Biochemist: The target is a DUF3088 domain-containing protein from Sphingomonas, possibly just one domain of it: MMRDRLFLLDPTFADPALPGRSFYCRDCVTIDGLLALFPQAAAGLDVIRVPYPRPRAAVVQAAGIANQNLPLLVFAQGADPTLADGRHGESWFAADLKTILRALHHRHGFPEAHP

The starting binder is a nanobody: EVQLVESGGGLVQAGESLRLSCAASGSDGPISNFGWYRQPPGKQREGVAAIFDDGTAFYAESVKGRFAISKANAKNTVYLQMNSLRPEDTAVYYCKVKDRDGSYWGQGTQVTVSS

Structure prediction before any mutation:
């Protein structure tokens, strides 16, 4: 069975609209922190790094043309739709950070995000 | 809290045009993207067009060449120009806006294309 796919931007990237500068994604580094701190839970995820420029082809295939922002968690078959905030074809996904963190807790055993 | 005001829907004949607009207010920071989705009768909501903060636009295959998404950044407003409308374009059209804090949906506007 395929693992849940966790799409994250490359750890550092350039933005052509802001030339000469190097960036990180604030939401992605939150999840990167969880992966580093809880490696047993992280082992259940297929972590996929995505370059910054659009189109983000693998993300488009998984979530559709309108859902290209990262981070993105795409659920494997048998997913519980109550943990999702979107659907593309037969795939359920979590795209908002709060939804992703909740799904990581329930599906993968990461601790809860403190309220 | 982001609020969305959609307008421009209605009843038209096949081959005619409509222009939808969606004005966003209350965002604390930059809007990362605007999207238009539609829900045809009895079917799932599907992404139609999106425009991202870098100005890049993407379209569902079924509307390429007929629909155009644009934005007016000074007004936080997104538009969908729908040309050469077909009966298959009949749907409730929804605006979606994403900022740093989350995703927000409009209430929907009906577009009906009669033959």
């Amino acid at each position: 069975m395929m693992r849940d796919r966790l799409f994250l931007l490359d750890p550092t990237f350039a933005d052509p609209a802001l030339p000469g500068r190097s960036f990180y994604c604030r939401d992605c580094v939150t999840i990167d922190g969880l992966l580093a701190l809880f490696p047993q839970a992280a082992a259940g995820l297929d972590v996929i790094r995505v370059p910054y420029p659009r189109p983000r082809a693998a993300v488009v295939q998984a979530a559709g043309i309108a859902n290209q922002n990262l981070p993105l968690l795409v659920f494997a078959q048998g997913a519980d739709p109550t943990l999702a905030d979107g659907r593309h074809g037969e795939s359920w996904f979590a795209a908002d950070l709060k939804t992703i963190l909740r799904a990581l807790h329930h599906r993968h055993g990461f601790p809860e995000a403190h309220p | 809290e982001v609020q969305l005001v959609e307008s421009g829907g209605g009843l038209v004949q096949a081959g005619e045009s409509l222009r939808l607009s969606c004005a966003a207010s209350g965002s604390d920071g930059p809007i990362s993207n605007f999207g238009w989705y539609r829900q045809p009768p009895g079917k799932q909501r599907e992404g139609v067009a999106a425009i991202f903060d870098d100005g890049t636009a993407f379209y569902a295959e079924s509307v390429k060449g007929r629909f155009a998404i644009s934005k007016a950044n000074a007004k936080n407003t997104v538009y969908l120009q729908m040309n050469s409308l077909r009966p298959e374009d009949t749907a409730v059209y929804y605006c979606k806006v994403k900022d740093r804090d989350g995703s927000y949906w409009g209430q929907g506007t009906q577009v009906t294309v009669s033959s």

Where do they meet?

Structural biologist: Every structure and outcome here is predicted, and none rests on a binding measurement. Numbering runs sequentially along each chain, without an antibody scheme. The site is mostly target loops, including R54, P55, the stretch from I65 to N69, A95 and D96, with R26 and D27 in a helix and R87 in a strand. All three nanobody CDRs take part, along with some framework residues.

Biochemist: Each candidate alters the parent, meaning the best design so far. What does T56Q do?

Structural biologist: The binder's T56, in CDR2, only grazes target R54. The change is expected to help, so Q56 enters the parent. Glutamine is longer and also polar, but it too just grazes R54, so the contacts don't explain the gain.

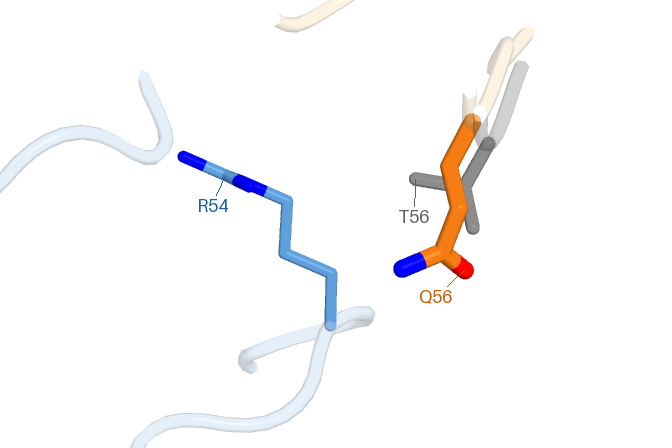
T56Q beside target R54, with the old side chain gray, the new one orange and target residues blue. In every panel, a dashed line is a polar contact in that particular model; the text counts only contacts that most of the models share.

Biochemist: What about F58Y together with S103L?

Structural biologist: F58, in CDR2, lies against target R54, P55 and Q68. S103, in CDR3, hydrogen-bonds to target D96 through its backbone and side chain. This candidate is far less likely to bind, by the model. No reliable complex emerges. An added hydroxyl might crowd position 58, or leucine might suit the acidic D96 poorly, but the effects can't be separated.

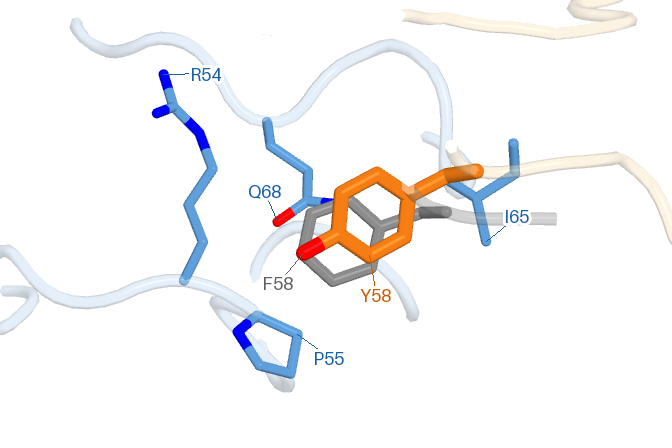
F58Y with target R54, P55, I65 and Q68.

Biochemist: And S103M on its own?

Structural biologist: This replaces the same serine that bonds to target D96, and it is predicted to weaken binding. Methionine keeps the backbone bond and rests against target N69 and A95, but has no hydroxyl to offer D96. Binder Y37 gains contacts, while binder K98 loses its salt bridge to D96 and binder S32 its bond to N69. The added packing probably can't repay those polar losses.

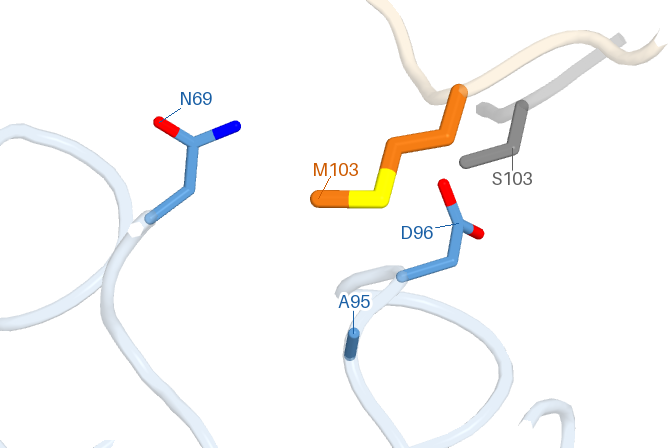
S103M with target N69, A95 and D96.

Biochemist: How does the binder's D54E fare?

Structural biologist: D54, in CDR2, forms a salt bridge with the target's R54. Lengthening it is expected to hurt. Glutamate keeps the bridge, though binder S32 loses its bond to target N69. The extra methylene may shift the fit, but the local contacts offer no clear reason.

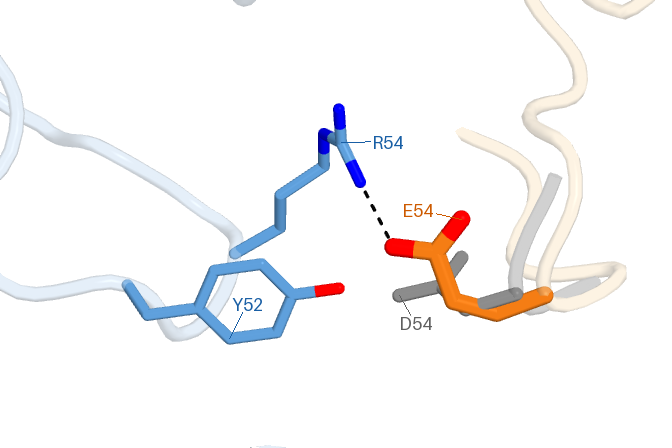
Binder change D54E with target Y52 and R54.

Biochemist: What happens with F58S?

Structural biologist: The parent's ring sits against target R54, P55 and Q68. With serine, the model makes binding less likely. S58 touches target I65 and hydrogen-bonds to Q68, but no longer covers R54 and P55, and the bond from binder S32 to N69 goes. A small polar group seems a poor substitute for that broad surface.

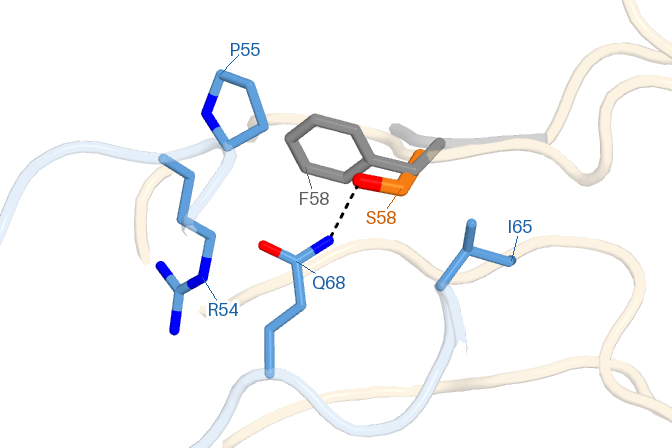
F58S with target R54, P55, I65 and Q68.

Biochemist: And F52N?

Structural biologist: The binder's F52, in CDR2, nestles against target R54 and Q68. The change is predicted to weaken binding greatly, and the model finds no dependable placement for the nanobody. Arginine and glutamine have long stems and flat ends that pack well against a ring, and asparagine is probably too small to fill that role.

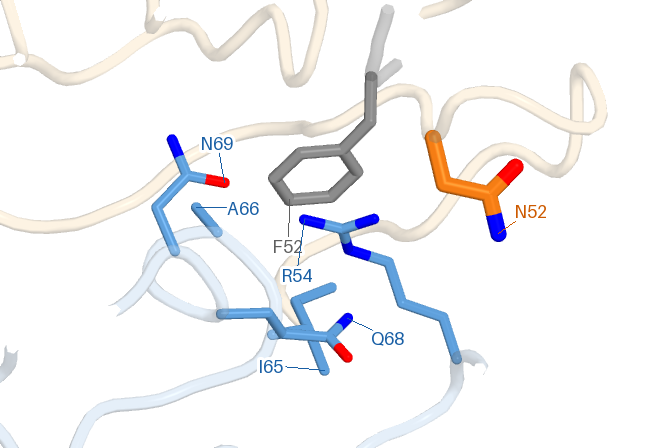
F52N with target R54, I65, A66, Q68 and N69.

Biochemist: What does K98L do in CDR3?

Structural biologist: Binder K98 lies along target N69, hydrogen-bonds to the backbone of A95 and makes a salt bridge with D96. Leucine is expected to hurt badly. It still packs against N69, but both polar links vanish, suggesting that lysine's charged tip matters more than its hydrocarbon stem.

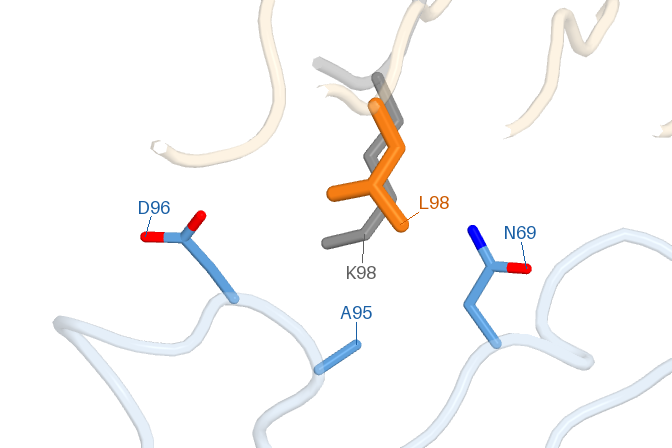
K98L with target N69, A95 and D96.

Biochemist: How about F52Y?

Structural biologist: Here the phenylalanine against target R54 and Q68 acquires a hydroxyl. The candidate is more likely to bind, by the model, and becomes the parent. Tyrosine preserves the packing and adds hydrogen bonds to the target backbone at I65, N67 and Q68. The ring probably holds the hydroxyl where the loop has polar groups available.

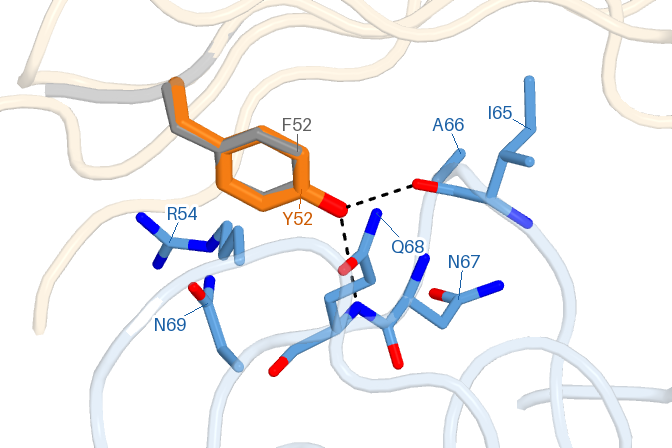
F52Y with target R54, I65, A66, N67, Q68 and N69.

Biochemist: Suppose Y52F is combined with F58I?

Structural biologist: Binder Y52 has that packing and those backbone bonds, while F58 now covers target R54, P55 and I65. Together the changes are predicted to weaken binding sharply. The complex is too uncertain to read. The reversal removes a useful hydroxyl and isoleucine removes a ring, but this pair can't show each one's share.

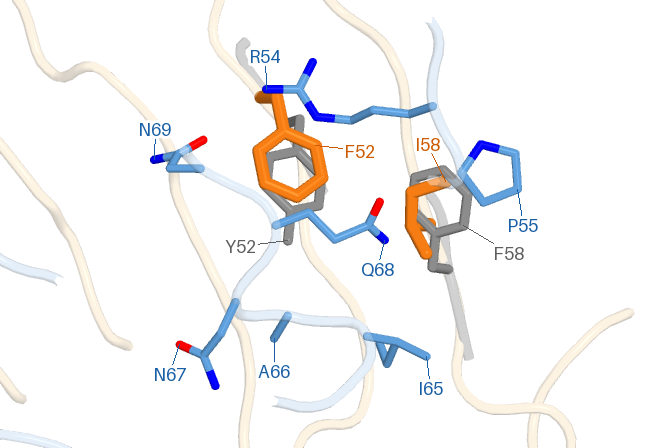
Y52F and F58I with target R54, P55 and I65 through N69.

Biochemist: What about Y59R?

Structural biologist: Y59, in CDR2, makes only glancing contact with target I65. The change is expected to make little difference, and the parent keeps tyrosine. Arginine brushes I65 just as lightly, so this side chain probably contributes little to the interface.

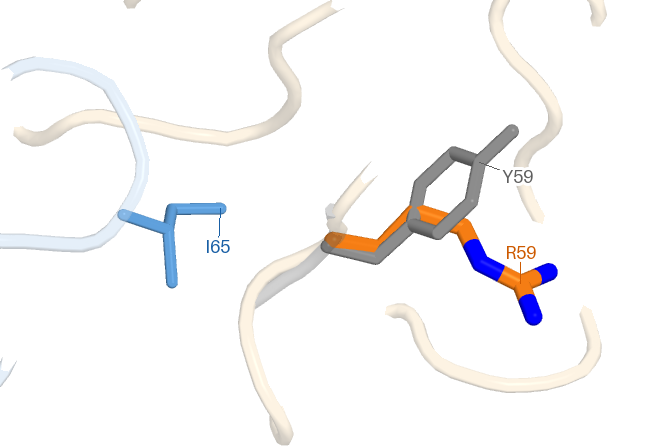
Y59R beside target I65.

Biochemist: And S32L with D101G?

Structural biologist: S32, in CDR1, hydrogen-bonds to target N69, and D101, in CDR3, hardly reaches the target's own K98. The pair is predicted to strengthen binding, and both are carried forward. Leucine only skims N69, and glycine has no lasting target contact. Elsewhere, binder N33 gains a bond to the backbone of target A66, and binder R100 packs against target R26. The loops may settle better, though neither change can take the credit alone.

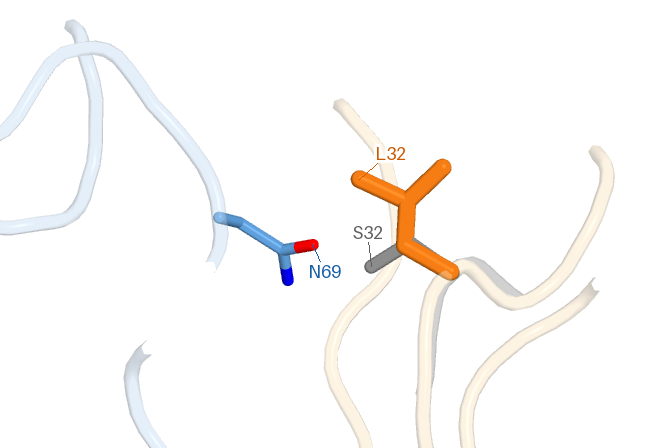
S32L beside target N69.

Biochemist: What comes of Y59N with K98E?

Structural biologist: Binder Y59 brushes target I65, while binder K98 engages target N69, A95 and D96. By the model, this candidate is much less likely to bind. Asparagine still brushes I65. Glutamate bonds to N69 but puts a negative charge beside D96, and binder N33 loses its bond to A66. Charge reversal is the likelier cause, given K98L, although Y59N could contribute.

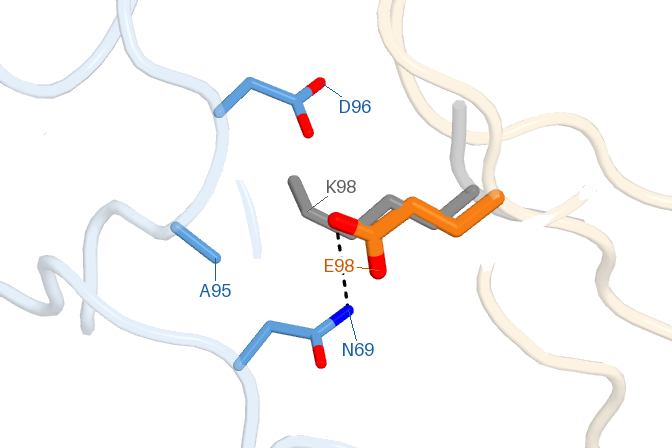
K98E with target N69, A95 and D96.

Biochemist: What does F58I do alone?

Structural biologist: It replaces the ring spanning target R54, P55 and I65, and is expected to hurt a great deal. Isoleucine retains only the I65 packing. Binder Y37 gains a bond to the target backbone, but N33 and Y52 lose theirs to A66 and N67, respectively. Hydrophobicity alone seems insufficient without the ring's shape and reach.

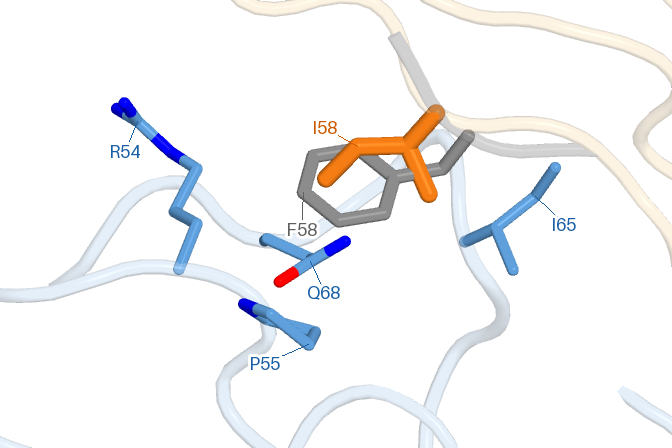
F58I with target R54, P55, I65 and Q68.

Biochemist: And F58D?

Structural biologist: The same ring over target R54, P55 and I65 gives way to an acid. Predicted binding is far weaker, with no trustworthy arrangement of the complex. Aspartate might in principle pair with R54, but losing the ring and placing a charge beside proline and isoleucine probably costs more.

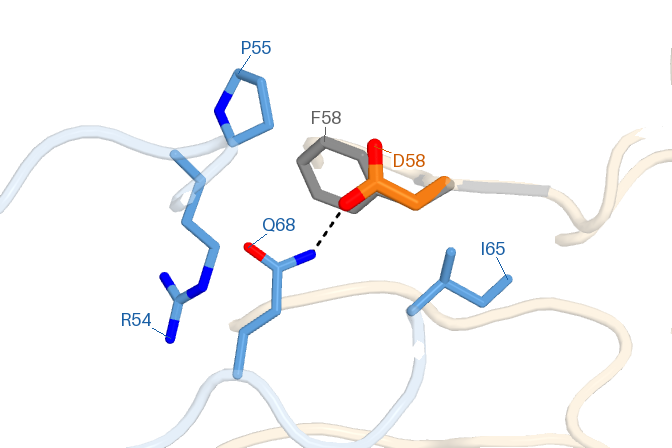
F58D with target R54, P55, I65 and Q68.

Biochemist: How does G102R fare?

Structural biologist: G102, in CDR3, scarcely touches target D96. Arginine there is expected to hurt. It forms no salt bridge with D96. Binder Y37 and Q56 gain contacts, but N33 loses its bonds to target A66 and N69, and R100 stops packing against target R26. A bulky side chain may disturb how the loops sit.

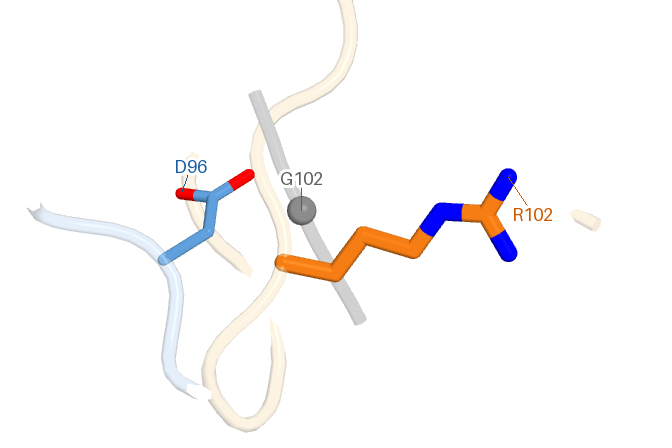
G102R beside target D96.

Biochemist: And G102L?

Structural biologist: Starting from that same glycine at the edge of target D96, the change is predicted to weaken binding. Leucine packs against the target's K98, and binder Y37, Y52 and Q56 gain bonds to the target backbone, yet N33 again loses its bonds to A66 and N69. Two unlike side chains causing the same loss suggests that glycine's small size or flexibility matters.

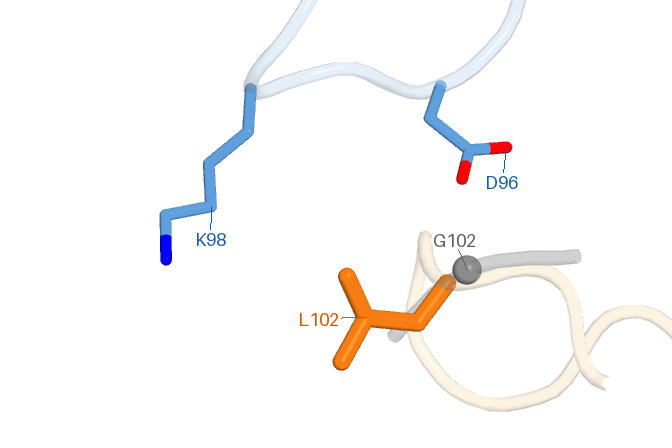
G102L with target D96 and K98.

Biochemist: Which design comes out best overall?

Structural biologist: The one carrying S32L, F52Y, T56Q and D101G. It is far more likely to bind than the starting nanobody, by the model, and its interface is predicted with confidence. Its sequence is: EVQLVESGGGLVQAGESLRLSCAASGSDGPILNFGWYRQPPGKQREGVAAIYDDGQAFYAESVKGRFAISKANAKNTVYLQMNSLRPEDTAVYYCKVKDRGGSYWGQGTQVTVSS

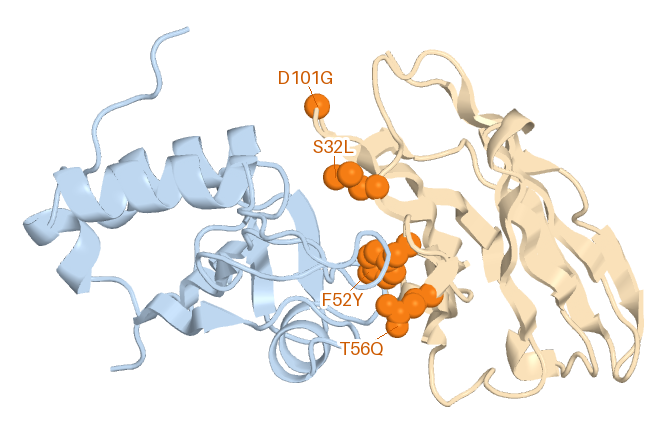
The final complex, with the target pale blue, the binder pale orange and side chains that differ from the start as orange spheres.

Biochemist: So what does this target want from a binder?

Structural biologist: The predictions favor aromatic rings around target R54. Tyrosine at binder position 52 packs there while bonding to the neighboring loop's backbone, and phenylalanine at 58 covers R54, P55 and I65. Aspartate at binder 54 supplies a salt bridge and is preferred over glutamate.

At target D96, they favor a positive charge and a small hydrogen-bond donor, supplied by binder K98 and S103, with glycine at 102. Binder N33, Y37, A50 and K96 hold the target's A66 to N69 stretch, Q44 meets target R87, and R100 pairs with target D27 despite the nearby positive R26, though none of these is varied here. Q56 is favored for unclear reasons, L32 and G101 are supported only as a pair, and position 59 tolerates arginine.

The predictions argue against giving up either ring, removing or reversing the charge at binder 98, and adding bulk at 102 or 103.